The starting design was a 124-residue nanobody directed at the DNA sulfur modification protein DndE from a Poribacteria bacterium.

Target sequence: MRLNRIQISEDSRNKLSILKGRTGLLPNVLSRIGLMLSLTEANEPVLDVDTTDGSEFNRFTLMGEWDSLIIALLEERGSVNGMIKDNDTLVKYFRAHLNRGVLLLYSRVKGIEDLVNLLP

Starting design: QVQLQESGGGLVQAGGSLRLSCTVSGRTFLFYSSGWFRQAAGKGREFVAAMFSDNGDTYHTDSVKGRFTISKDSAKNTMYLQMNSLKPEDTAVYYCAHNDDGYDGITAKDISNWGQGTQVTVSS

A model of the two together, with the target as the first chain:
Amino acid sequence: MRLNRIQISEDSRNKLSILKGRTGLLPNVLSRIGLMLSLTEANEPVLDVDTTDGSEFNRFTLMGEWDSLIIALLEERGSVNGMIKDNDTLVKYFRAHLNRGVLLLYSRVKGIEDLVNLLP
Amino acid sequence: QVQLQESGGGLVQAGGSLRLSCTVSGRTFLFYSSGWFRQAAGKGREFVAAMFSDNGDTYHTDSVKGRFTISKDSAKNTMYLQMNSLKPEDTAVYYCAHNDDGYDGITAKDISNWGQGTQVTVSS
């Protein structure tokens, strides 16, 4: 499947900017942490169809060396749970997890020291 | 901290060629997007071309497709813009642009690092 470009919501872009200020971490690093956090949640994220108002990521620079792992986790969970049927739904699923991950980080992390307590 | 240094600008006659260089220092360049923007007098910065570091995918604005080629030399941490068949409307300050933060590098507001610019002047 091809996921070369990932658009995020304007809300998520703003939260990533705030999180950068709180932690000193760049948006791609924060997004990777957020995606993993969202993948630990039992409930599926809401597939938000209105995410074209934000900025756009390049998948390779977003995911870095984690690309294969994150794509495999998303595809496995999304396919098993019936969330992915085609490329369009894969893109929406990736975006939903990304936006939810950013929200989860934003709510839980007030400074870089909080990162150590994100996962049980 | 990323530092960008452009070179290769100058005065050239219409139909001529120039090659711009951008040397990037400070960080590894394994996973970044890099590109070129330009700013004509009295206008905003417009996207010219971009390249991703690991797969070589390139994007060019329509007005330069077929004439400009973006490339890189990873061993030298240098990105190039080969500009052929230059036209007077290509006259601008050309800026090297670099994102190491995941944003795609084709929208000026999302660029995290800019070079100082190099003037390209194409005389008719």

All structures and all gains, losses and neutral effects described here were computed, not measured. Residues are numbered sequentially along each chain, without an antibody numbering scheme, and belong to the binder unless labelled as the target's.

CDR3 supplied most of the interface. D101, G102 and D104 made backbone-to-backbone hydrogen bonds with target N28, N58 and E56, respectively, while Y103 lay against target R13, P27, S55 and F57. D104 and D110 formed salt bridges with target R5 and R13. From CDR1, L30 touched target E65 and F31 rested on target F60, T61, G64 and E65; from CDR2, F52 met target N58.

## Candidate 1

N55Y+Y103N scored far below the starting design and could not be placed reliably on the target. N55, in CDR2, had made no steady contact, whereas the Y103 ring had touched four target residues. A small amide would cover much less of that surface, making Y103N the likelier cause, although neither mutation was tested alone.

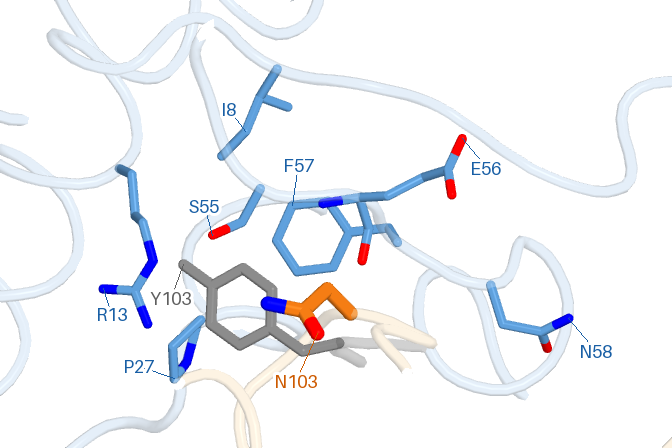
Y103N laid onto the earlier pose near target R13, P27, S55 and F57, with the old side chain gray, the new one orange and target residues blue. Dashes in these pictures mark polar contacts in a single prediction; the discussion ignores those that don't recur across predictions.

## Candidate 2

D100N was predicted to bind much more weakly, and no dependable pose emerged. D100 had hydrogen-bonded to target N28 through its backbone, which asparagine could also do, so the contacts did not explain the loss. Since asparagine keeps the size but removes the charge, the carboxylate may have helped to shape CDR3.

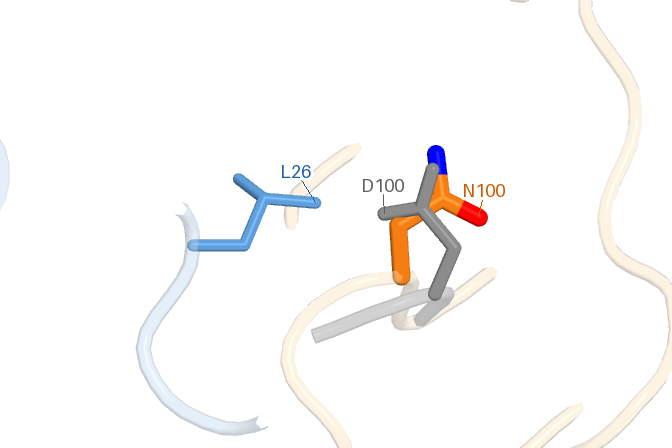
D100N laid onto the earlier pose, beside target L26.

## Candidate 3

D100S also scored far below the starting design, with its position on the target uncertain. Serine is shorter and uncharged, and a small hydrogen-bonding group was apparently not enough to replace the aspartate.

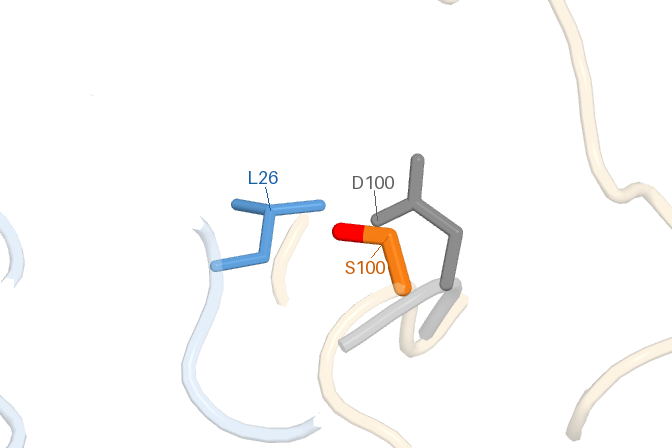
D100S laid onto the earlier pose, with target L26.

## Candidate 4

D100E was predicted to bind worse. E100 only grazed target L26, and its backbone no longer bonded to target N28. G102 lost a hydrogen bond to target T61, and L30 and F31 left target E65. With the charge retained, the extra methylene seemed sufficient to disturb the fit.

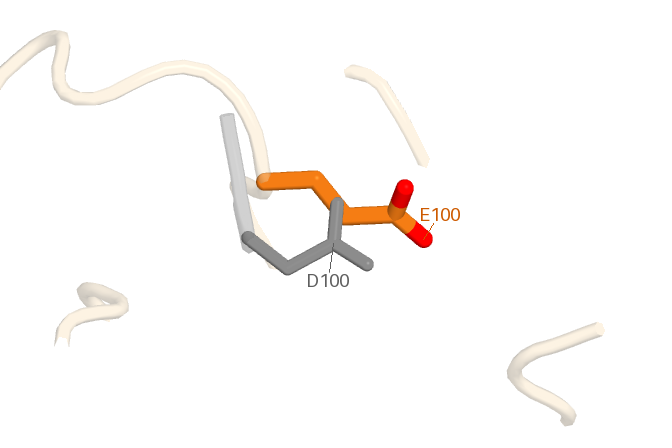
D100E, with the old binder laid onto the new pose and no target residue close enough to draw.

## Candidate 5

D100T+G102Y was predicted to be strongly deleterious, leaving no well-defined complex. The backbone of G102 had bonded to both target N58 and T61, a close approach that may leave little room for a ring. The pair also removed D100, however, so the two effects could not be separated.

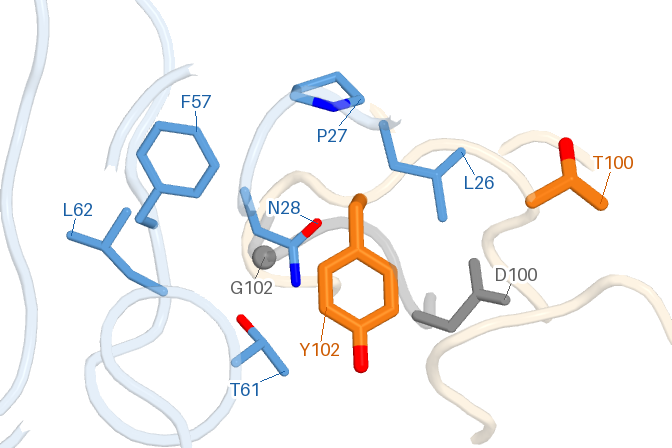
D100T+G102Y near target L26, P27, N28, F57, T61 and L62.

## Candidate 6

With S33R+D104E, the design scored far below the starting one and had no trustworthy orientation. S33, in CDR1, had only brushed target T61. D104 had paired with target R5 while lying close to the like-charged target E56. Arginine may have crowded the first site, or the longer acid may have fitted poorly at the second.

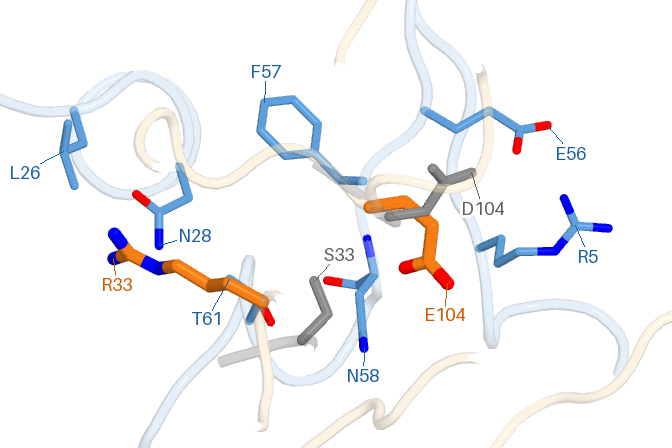
S33R+D104E near target R5, N28, E56, N58 and T61.

## Candidate 7

D101G was predicted to bind more weakly, and its placement was uncertain. D101 had rested on target L26 and P27 and bonded to the backbone of target N28. Glycine can still make that bond, but gives up side-chain packing and adds flexibility, which this version of the loop may not have tolerated.

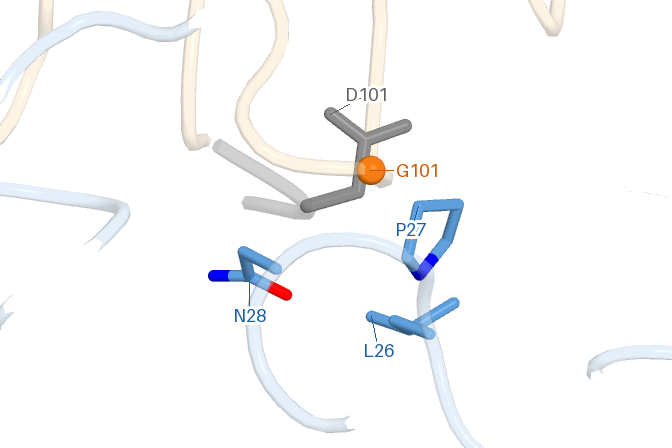
D101G beside target L26, P27 and N28.

## Candidate 8

D100F scored far below the starting design. No convincing pose was found, even though the nearby target L26 might seem a suitable partner for a hydrophobic ring. Taken together, the replacements suggested that position 100 needed both the charge and the short length of aspartate.

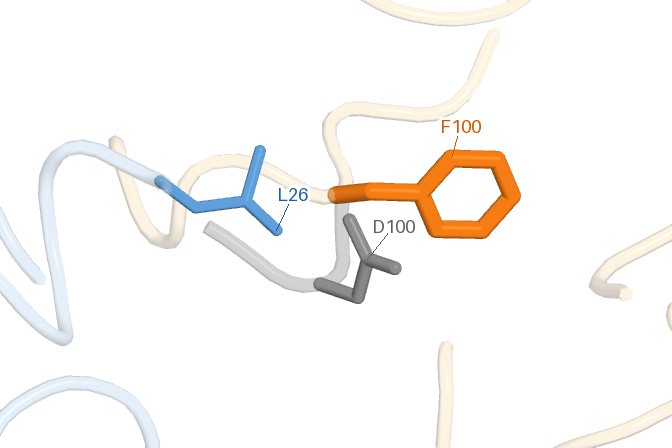
D100F next to target L26.

## Candidate 9

I106K+T107R was predicted to bind more tightly and became the working design. In CDR3, I106 had leaned on target R5; K106 instead formed a salt bridge with target E56, while sitting near the like charge of target R5. T107 had lacked a steady contact, but R107 paired with target E10 and both touched and hydrogen-bonded to target S55.

The surrounding interface shifted too. K109 gained a salt bridge with target E10 and a bond from its backbone to target R13, and Y59 of CDR2 settled against target R5. Meanwhile, L30 and F31 left target E65, and D104 lost its salt bridge. Better charge matching with the two target glutamates plausibly outweighed these losses, though the gain belonged to the pair of mutations.

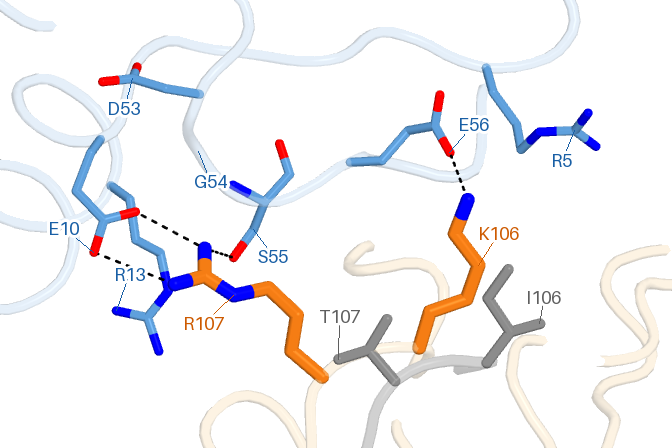
I106K+T107R among target R5, E10, R13, S55 and E56.

## Candidate 10

Y103Q+D110S was predicted to bind far worse than the working design, and no reliable arrangement was obtained. Glutamine lacks the flat ring that Y103 had presented to target R13, P27, S55 and F57, and serine lacks the charge with which D110 had held target R13. Either loss could have been responsible.

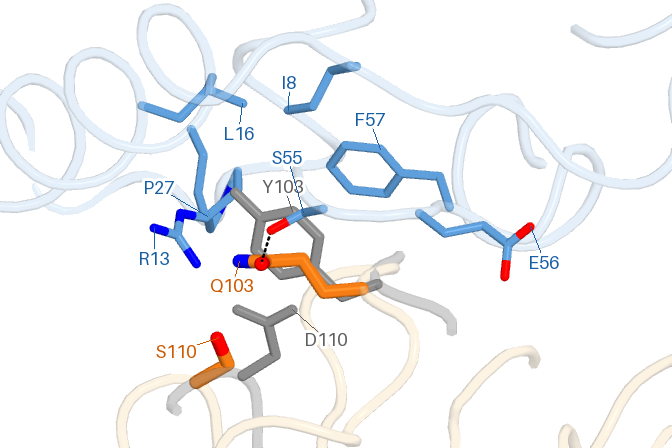
Y103Q+D110S near target R13, P27, S55 and F57.

## Candidate 11

D110S alone scored far below the working design, again without a settled pose. D110 had combined a salt bridge to target R13 with a hydrogen bond to target S55, a role that a short, neutral hydroxyl probably could not fill. This mutation could thus account for the previous result, leaving the cost of Y103Q unknown.

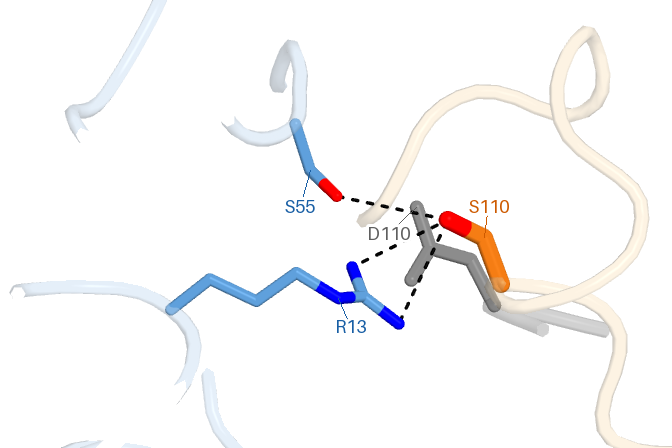
D110S beside target R13 and S55.

## Candidate 12

R107K was predicted to be deleterious. K107 hydrogen-bonded to the backbone of target G54, but the contacts of R107 with target E10 and S55 disappeared. Positive charge alone appeared insufficient: the broad guanidinium of arginine can engage two partners more readily than the single amine of lysine.

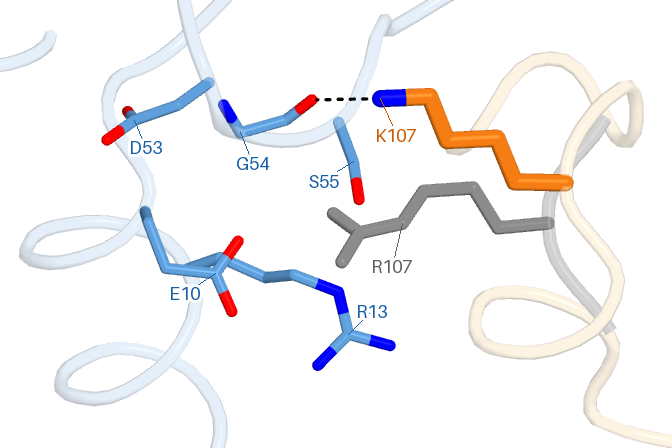
R107K near target E10, G54 and S55.

## Candidate 13

For D101S+G102H, binding was predicted to be much weaker, and the complex was poorly determined. Both positions had been tied by their backbones to the target, at its N28 and N58. As in candidate 5, a ring replaced G102 and may have obstructed that approach, but the accompanying mutation prevented a firm assignment.

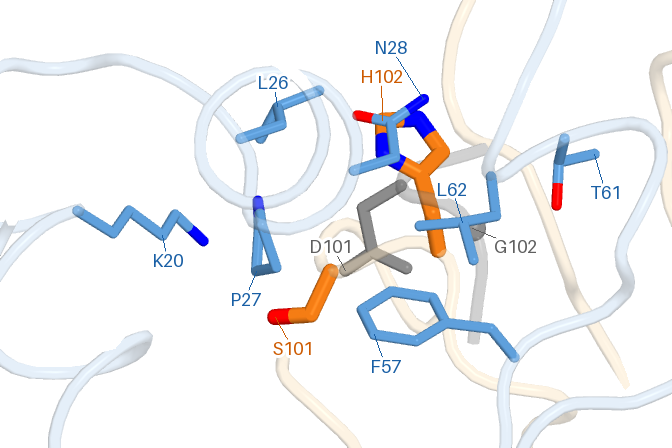
D101S+G102H near target L26, P27, N28, F57 and T61.

## Candidate 14

D110Y scored far below the working design and gave no credible binding geometry. Tyrosine can hydrogen-bond and stack against arginine, but cannot form a salt bridge with target R13. That both a small and a large neutral residue fared poorly pointed to a need for negative charge.

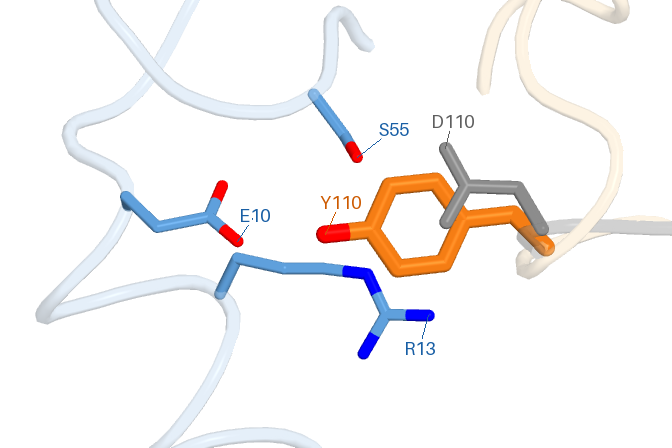
D110Y laid onto the earlier pose, near target E10, R13 and S55.

## Candidate 15

K109S was predicted to be neutral and was not carried forward. S109 kept the backbone hydrogen bond to target R13 but lost the salt bridge with target E10. That bridge seemed dispensable, perhaps because R107 already paired with the same glutamate.

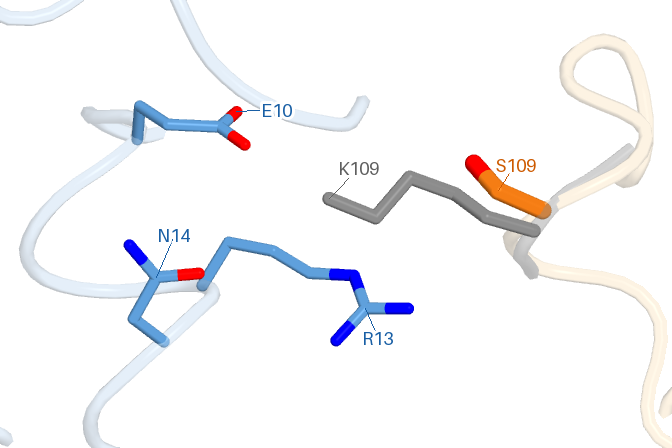
K109S beside target E10, R13 and N14.

## Candidate 16

D101G, now in the presence of K106 and R107, was predicted to bind better and was adopted into the working design. G101 preserved the backbone bond with target N28 while giving up contact with target L26 and P27, and D100 came to rest on target L26.

The same mutation had been unfavorable in candidate 7. The contacts gained in candidate 9 may have steadied CDR3 enough for it to benefit from a flexible residue, although this remained an inference.

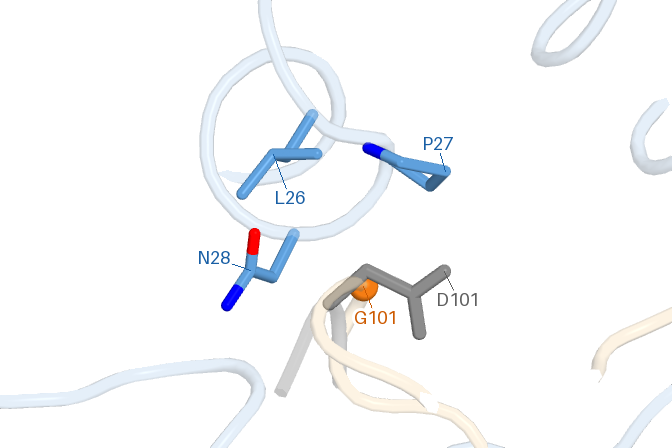
D101G with target L26, P27 and N28.

## Final design and target preferences

The best design overall carried D101G+I106K+T107R and scored far above the starting design, with moderate confidence in its modelled interface.

Final design: QVQLQESGGGLVQAGGSLRLSCTVSGRTFLFYSSGWFRQAAGKGREFVAAMFSDNGDTYHTDSVKGRFTISKDSAKNTMYLQMNSLKPEDTAVYYCAHNDGGYDGKRAKDISNWGQGTQVTVSS

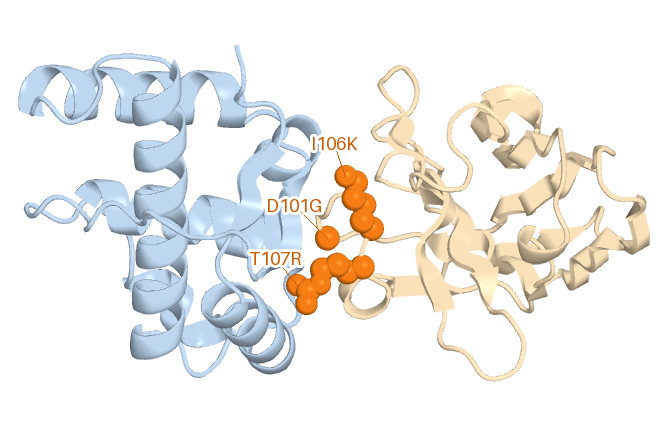
The whole final complex, with the target pale blue, the binder pale orange and side chains that differ from the start as orange spheres.

The predictions favored a CDR3 whose backbone bonded to target N28, E56 and N58 through positions 101, 104 and 102, with Y32, F52 and Y59 packing alongside. Glycine at 102 and the aromatic Y103 looked worth retaining, although they, like D104, were changed only in double mutants. Aspartate was preferred at 100 over every alternative tried, for reasons its contacts did not reveal.

The clearest side-chain preferences lay where the target helix bearing E10 and R13 neighbored the strand bearing S55. Here the predictions favored arginine at 107 for target E10 and aspartate at 110 for target R13, each also bonding to target S55. Position 109 tolerated serine. The separate value of K106 was unresolved, and its salt bridge with target E56 was absent from the final model. Glycine at 101 was favored only alongside K106 and R107.

On these predictions, the changes to avoid were replacing D100, neutralizing D110, substituting lysine for R107 and, less certainly, adding bulk at 102 or removing the ring at 103.